Biochemist: Which surface of this MPN domain-containing protein does the binder cover?

Structural biologist: A largely hydrophobic patch formed by two helices, with a strand and loops alongside. All the structures and binding effects here come from calculation, not experiment.

Biochemist: The target sequence is MIYLETYLDDDRLPVIEKTKICEEKVTLNNPELIFNFLNKYLRLGKRTEEYVYLICFDTKSHPLGLFEISHGTVNSAVLSPREIYMKALLCGAANIVMVHNHPSGDVSPSQVDMNAMERIKSVGELLSLPLMDFIICGDISYFSAKKQSIL

The starting minibinder, 69 residues long, is LTEEERKEMEEALELVLELLKTQIRVYKKELDEEGDKMSPAERRRAERIYENYKRRYGRLQRMLRRLRQ

In silico complex, binder last:
């Protein structure tokens, strides 16, 4: 599994830097596997701040990598579809999953979370690069918009 | 999307398109100039990478058309 970061090169073009999270090939094709992976390798459910991650997948649902979109105090202005989809396209994604944590452990989505999910979903439909799930992680549980038939 | 947000998205996607175009040129040049010096496995890998960039370039052009509608 690969951690991805974006930066500008000397010609001001966006490029990706890759760092290994683990050597093992991982399967992340359902929310429980994603939740367990992020808690194991990133300790997401134990973080004191809110984080937002983007996971990118190829056409065969193999993970291409993981981006951190934001951390700290998260609000709707921070979750830009522009940044999300630029990153997805830079790694050649066919579809994406968004993951967020609540340090409180309460995994119920806020109205801000719901609004962000709907904006990202709408852009994905427009671009034919679908948002497959929106997951909120706590320490021992998770919410999956896909499992709740919201997506 | 607001008109401003749509324009910002177009600009971001155009940057990715330029990167893909550059990669297509780099791999085509490498295959044309060094392809005969590659092992069969190396050449097949380079050709797959080149074709992947071309497919992504075409897909991104279609996305830009959809966004501009």
């Amino acid at each position: 599994m690969i951690y991805l970061e974006t930066y500008l090169d000397d010609d001001r073009l966006p490029v990706i830097e890759k760092t290994k999270i683990c050597e093992e090939k991982v399967t992340l094709n359902n929310p429980e596997l994603i939740f367990n992976f992020l808690n194991k390798y990133l300790r997401l459910g134990k973080r004191t701040e809110e984080y937002v991650y983007l996971i990118c997948f190829d056409t065969k649902s193999h993970p291409l990598g993981l981006f951190e979109i934001s951390h700290g105090t998260v609000n709707s202005a921070v979750l830009s579809p522009r940044e999300i989809y630029m990153k997805a396209l830079l790694c050649g994604a066919a579809n994406i999953v968004m993951v967020h944590n609540h340090p409180s452990g309460d995994v119920s989505p806020s109205q801000v979370d719901m609004n962000a999910m709907e904006r990202i979903k709408s852009v994905g439909e427009l671009l034919s690069l679908p948002l497959m799930d929106f997951i909120i992680c706590g320490d021992i549980s998770y919410f999956s918009a896909k499992k709740q038939s919201i997506l | 999307l607001t008109e401003e947000e749509r324009k910002e998205m177009e600009e971001a996607l155009e940057l990715v398109l330029e990167l893909l175009k550059t990669q297509i040129r780099v791999y085509k040049k490498e295959l044309d100039e060094e392809g005969d010096k590659m092992s069969p496995a190396e050449r097949r890998r380079a050709e797959r990478i080149y074709e992947n960039y071309k497919r992504r370039y075409g897909r991104l052009q279609r996305m830009l058309r959809r966004l501009r509608q």

How do they meet?

Structural biologist: The binder's first helix lies across target R82, M86, L89 and L90, extending to L13 and P14. Its second helix covers target L126 and L127 and offers arginines to the backbone nearby.

Biochemist: Each mutant is compared with the parent, the best binder so far. What does A12→M + L20→H do?

Structural biologist: Predicted affinity rises, and this becomes the parent. In the first helix, A12 meets target R82 and M86, while the longer methionine also reaches Y85 and L89. H20 only grazes target L89. Filling hydrophobic space plausibly helps, though neither mutation is tested alone.

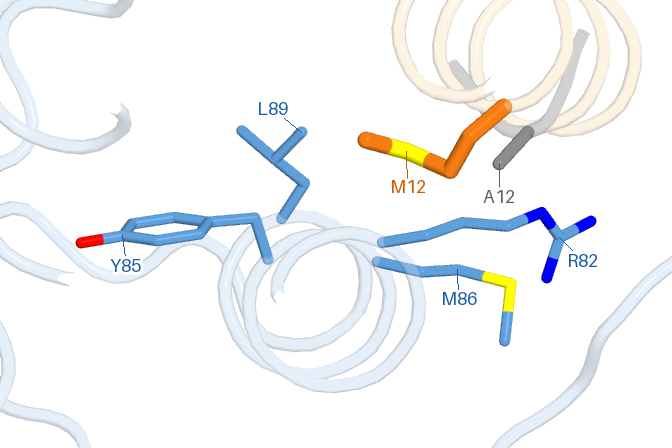
A12→M beside target R82, Y85, M86 and L89, with the old side chain gray, the new one orange and target residues blue. In every panel, a dashed line is a polar contact in that particular model; the text counts only contacts that most of the models share.

Biochemist: And R6→D + L15→A?

Structural biologist: The mutant scores below the parent, which stays. Alanine gives up leucine's contact with target P14, and D6 loses arginine's faint touch on target L126. Lost hydrophobic cover may contribute, as may the charge reversal.

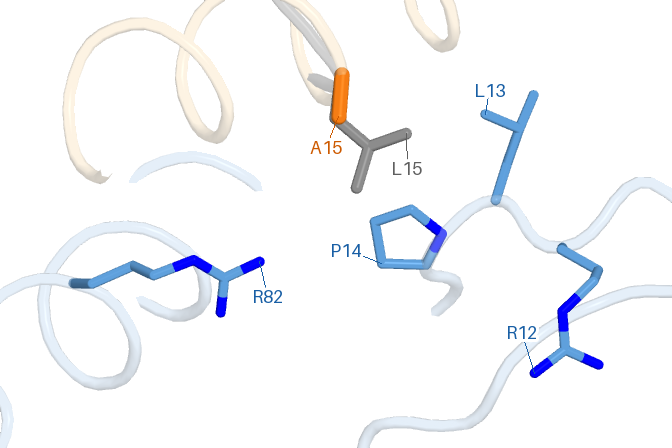
L15→A near target R12, L13, P14 and R82.

Biochemist: What about L19→P + R56→P?

Structural biologist: The modelled interface deteriorates sharply, so both are discarded. Position 19 largely lets go of target L13, and position 56 leaves target G92. Proline lacks a backbone amide hydrogen, so placing one in each helix probably disrupts both.

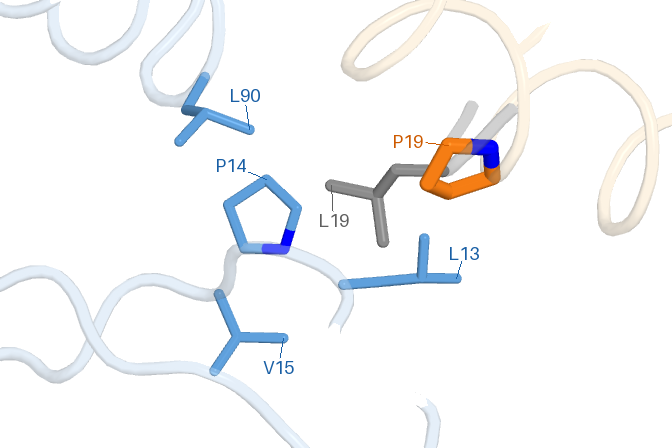
L19→P near target L13, P14, V15 and L90.

Biochemist: How does E5→D + E18→I fare?

Structural biologist: It scores level with the parent and is not kept. In the first helix, D5 forms a salt bridge with target R119, which E5 only brushes in the parent, but I18 loses glutamate's contact with target L13. The effects may cancel.

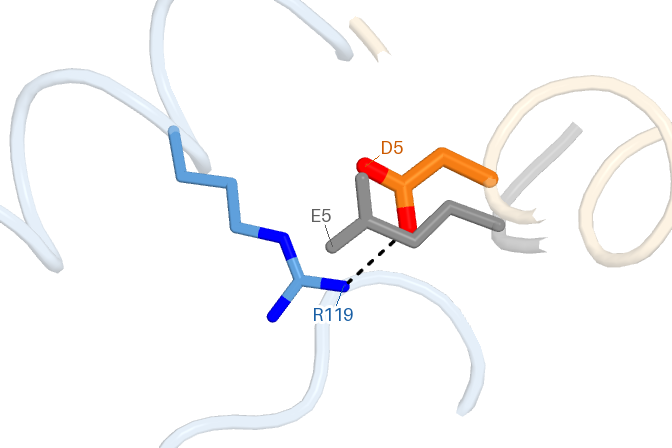
E5→D beside target R119.

Biochemist: What happens with L19→Y?

Structural biologist: It is computed to be favorable and is carried forward. Leucine rests against target L13, whereas tyrosine lies against P14 and L90, and binder V16 gains contact with target M86 and L89. The broad ring seems to suit this nonpolar spot, and here a single mutation is responsible.

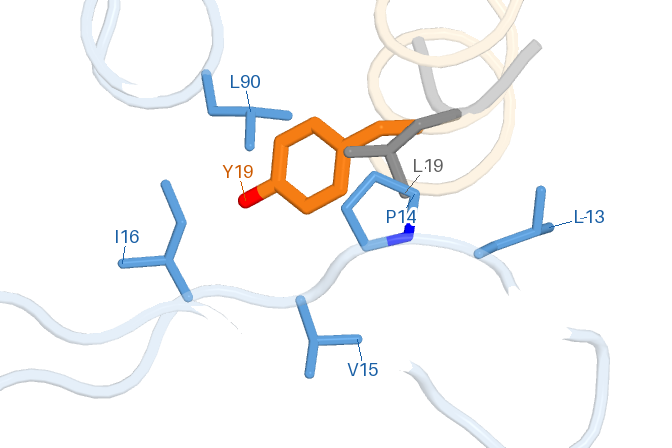
L19→Y among target L13, P14, V15, I16 and L90.

Biochemist: And M12→I + Y19→N?

Structural biologist: Predicted affinity holds steady, so the parent stays. Isoleucine keeps target R82 and M86 but loses Y85 and L89. Asparagine still meets target L90 and hydrogen-bonds to the P14 backbone, perhaps compensating. Apparently neither methionine nor the ring is indispensable.

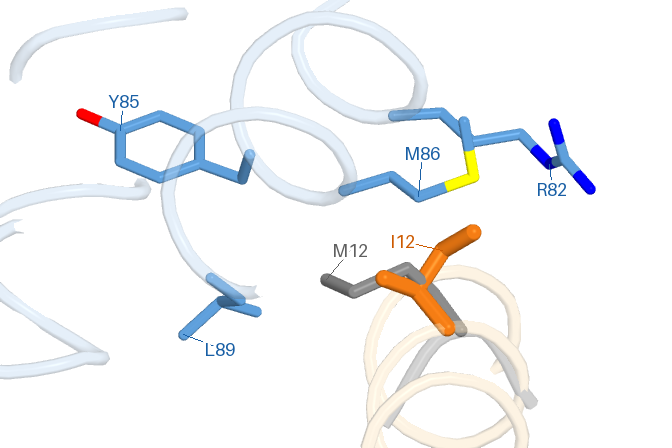
M12→I beside target R82, Y85, M86 and L89.

Biochemist: What comes of R6→Y + R56→L?

Structural biologist: The modelled interface is about as good as before, and neither is retained. Y6 only skims target L126. Leucine lies against target G92 as arginine does, suggesting that position 56 can manage without a charge.

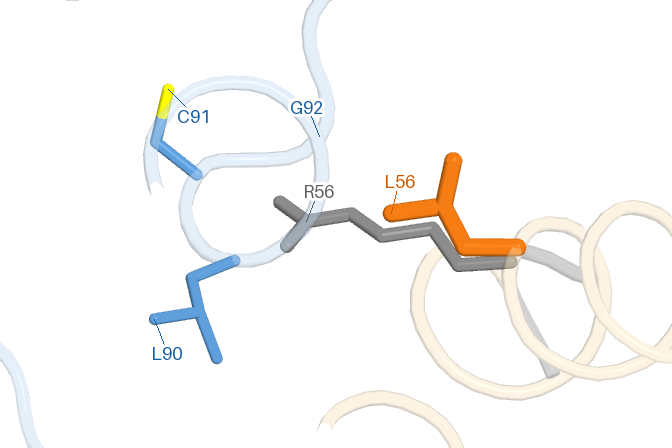
R56→L near target L90, C91 and G92.

Biochemist: And Y19→M + R56→F?

Structural biologist: Predicted affinity falls steeply, and the pair is dropped. Methionine makes only glancing contact with target P14 and L90, where tyrosine sits firmly. Phenylalanine keeps target G92 and adds L89. The looser fit at 19 or the bulk at 56 could be responsible.

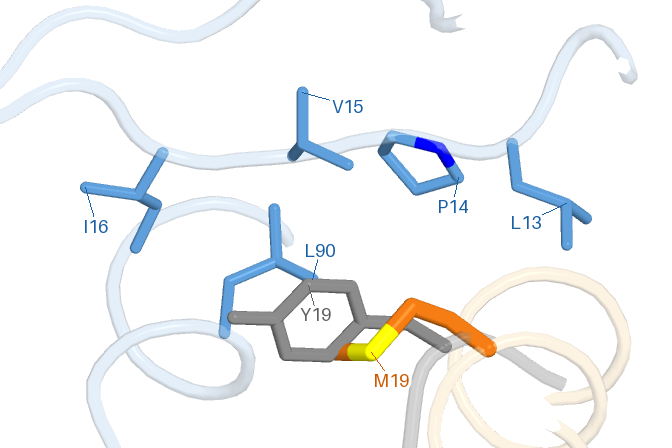
Y19→M among target L13, P14, V15, I16 and L90.

Biochemist: What does L67→V do?

Structural biologist: It is computed to be neutral, so leucine stays. Near the end of the second helix, the smaller valine still reaches target L126, which may be enough.

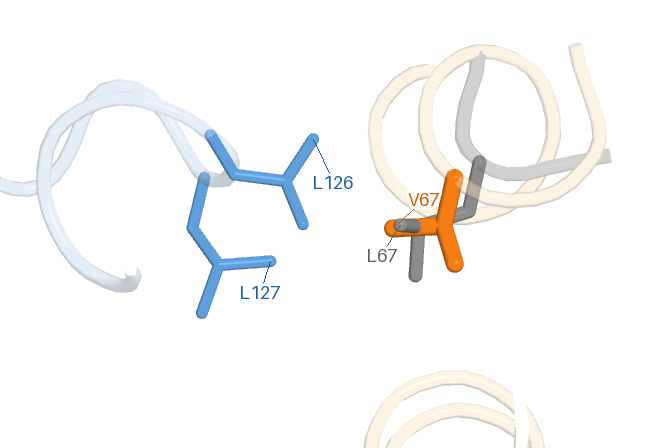
L67→V beside target L126 and L127.

Biochemist: How about L1→V + T22→K?

Structural biologist: The modelled interface improves, making this the new parent. At the binder's tip, valine keeps target L126 and adds S122. In the first helix, T22 has no lasting contact, but the long, positive lysine forms a salt bridge with target D9. Binder M9 also gains target V123 and L127, so the credit cannot be assigned.

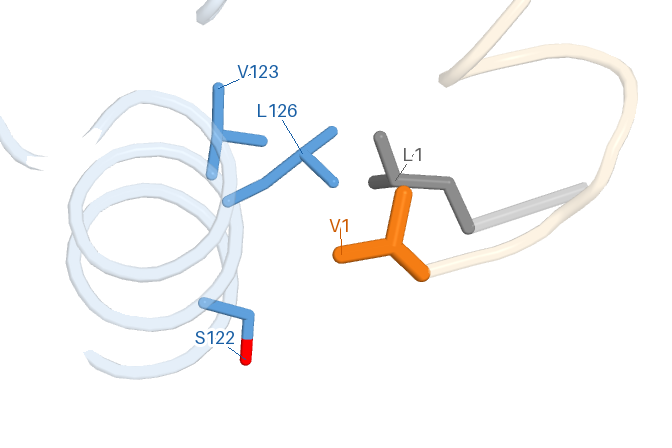
L1→V near target S122, V123 and L126.

Biochemist: And Y53→H?

Structural biologist: It is computed to be unfavorable and is not kept. Neither residue at this second-helix position stays in touch with the target, and binder H20 and K22 actually gain contacts. The contacts do not explain the result.

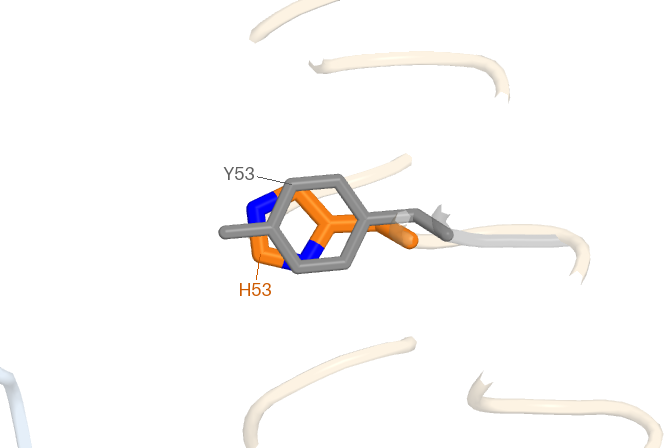
Y53→H, with no target residue close enough to be drawn.

Biochemist: What about I49→D?

Structural biologist: It scores on a par with the parent, which remains. Neither side chain engages the target from this part of the second helix. Binder R56 loses a hydrogen bond to the target C91 backbone, at no evident cost.

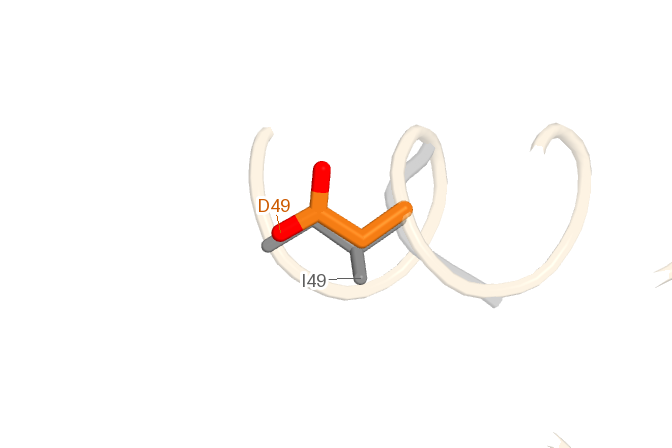
I49→D, with no target residue near enough to be shown.

Biochemist: And L15→I + M63→I?

Structural biologist: Predicted affinity is essentially unchanged, and the parent stands. I15 settles against target P14, where leucine only brushes L13 and R82. In the second helix, I63 keeps target L127 but loses methionine's reach to L89, perhaps an even trade.

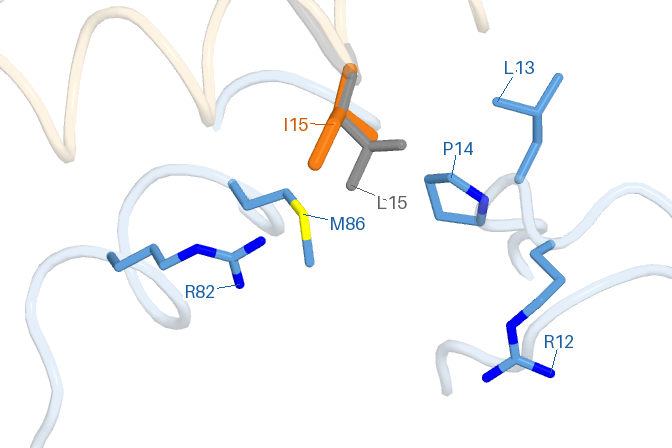
L15→I near target R12, L13, P14, R82 and M86.

Biochemist: How does L67→I compare?

Structural biologist: It is computed to be neutral and is passed over. Isoleucine holds target L126 but loses L127. Together with valine, this suggests that several aliphatic shapes serve here.

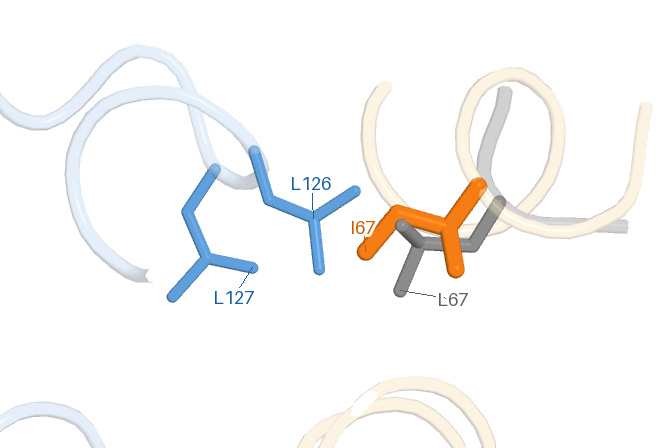
L67→I beside target L126 and L127.

Biochemist: What of M9→L + L15→I?

Structural biologist: The modelled interface neither improves nor deteriorates, so the parent stays. In the first helix, leucine keeps target V123 but lacks methionine's contacts with R82 and L127. I15 again meets target P14, possibly offsetting that.

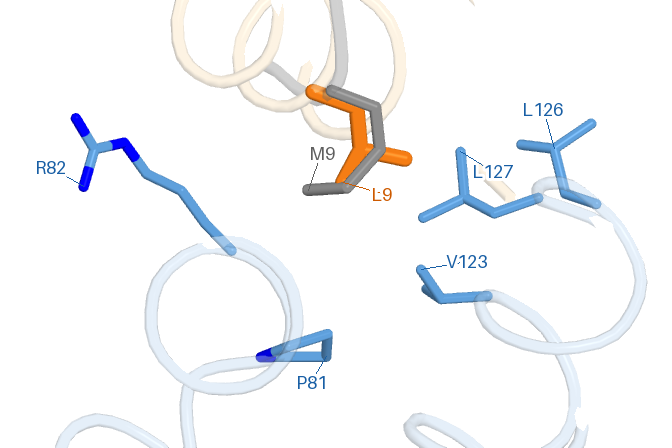
M9→L among target P81, R82, V123, L126 and L127.

Biochemist: And R66→K?

Structural biologist: It scores about the same and is not adopted. Late in the second helix, lysine hydrogen-bonds to target S128, which arginine only grazes, while binder M63 loses target L127. The new bond brings no apparent net gain.

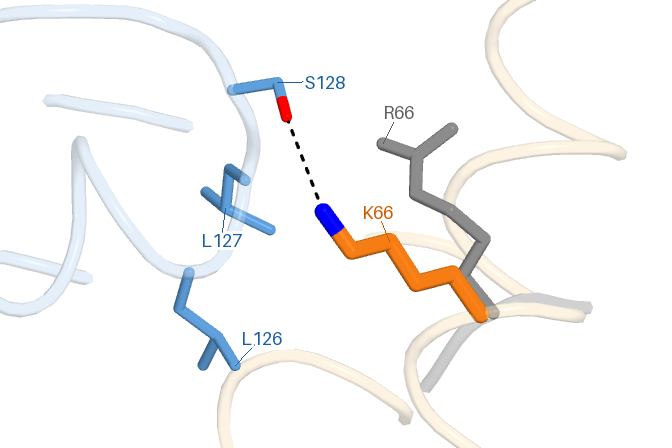
R66→K near target L126, L127 and S128.

Biochemist: Which design is best overall?

Structural biologist: The one carrying L1→V + A12→M + L19→Y + L20→H + T22→K. It scores far above the start, with a confidently predicted interface. Its sequence is VTEEERKEMEEMLELVLEYHKKQIRVYKKELDEEGDKMSPAERRRAERIYENYKRRYGRLQRMLRRLRQ

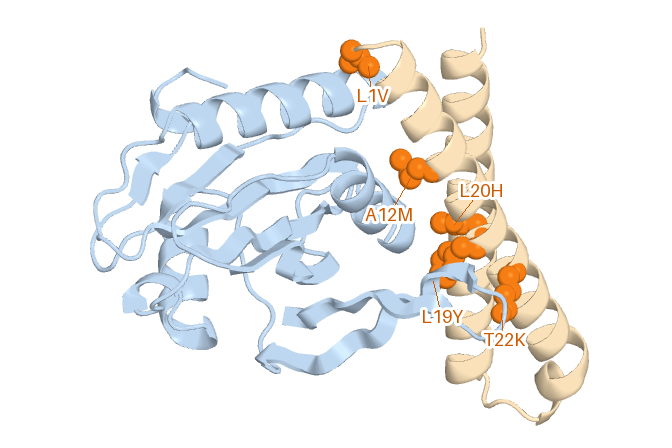
The final complex, with the target pale blue, the binder pale orange and side chains that differ from the start as orange spheres.

Biochemist: So what does this target want from a binder?

Structural biologist: The predictions favor a hydrophobic core, with binder M9, M12, V16, L60, M63 and L67 covering target Y85, M86, L89, L90, V123, L126 and L127. Aliphatic swaps at 9, 12, 63 and 67 are tolerated in the combinations tried. Tyrosine at 19, against target L90, is the one gain traced to a single mutation.

Around the edge, they favor lysine at 22 facing target D9 together with valine at 1, while arginines at 56 and 59 bond to the target backbone. Extra polar contacts do not reliably raise predicted affinity. The models argue against prolines in the helices, histidine at 53, and the pairs R6→D + L15→A and Y19→M + R56→F.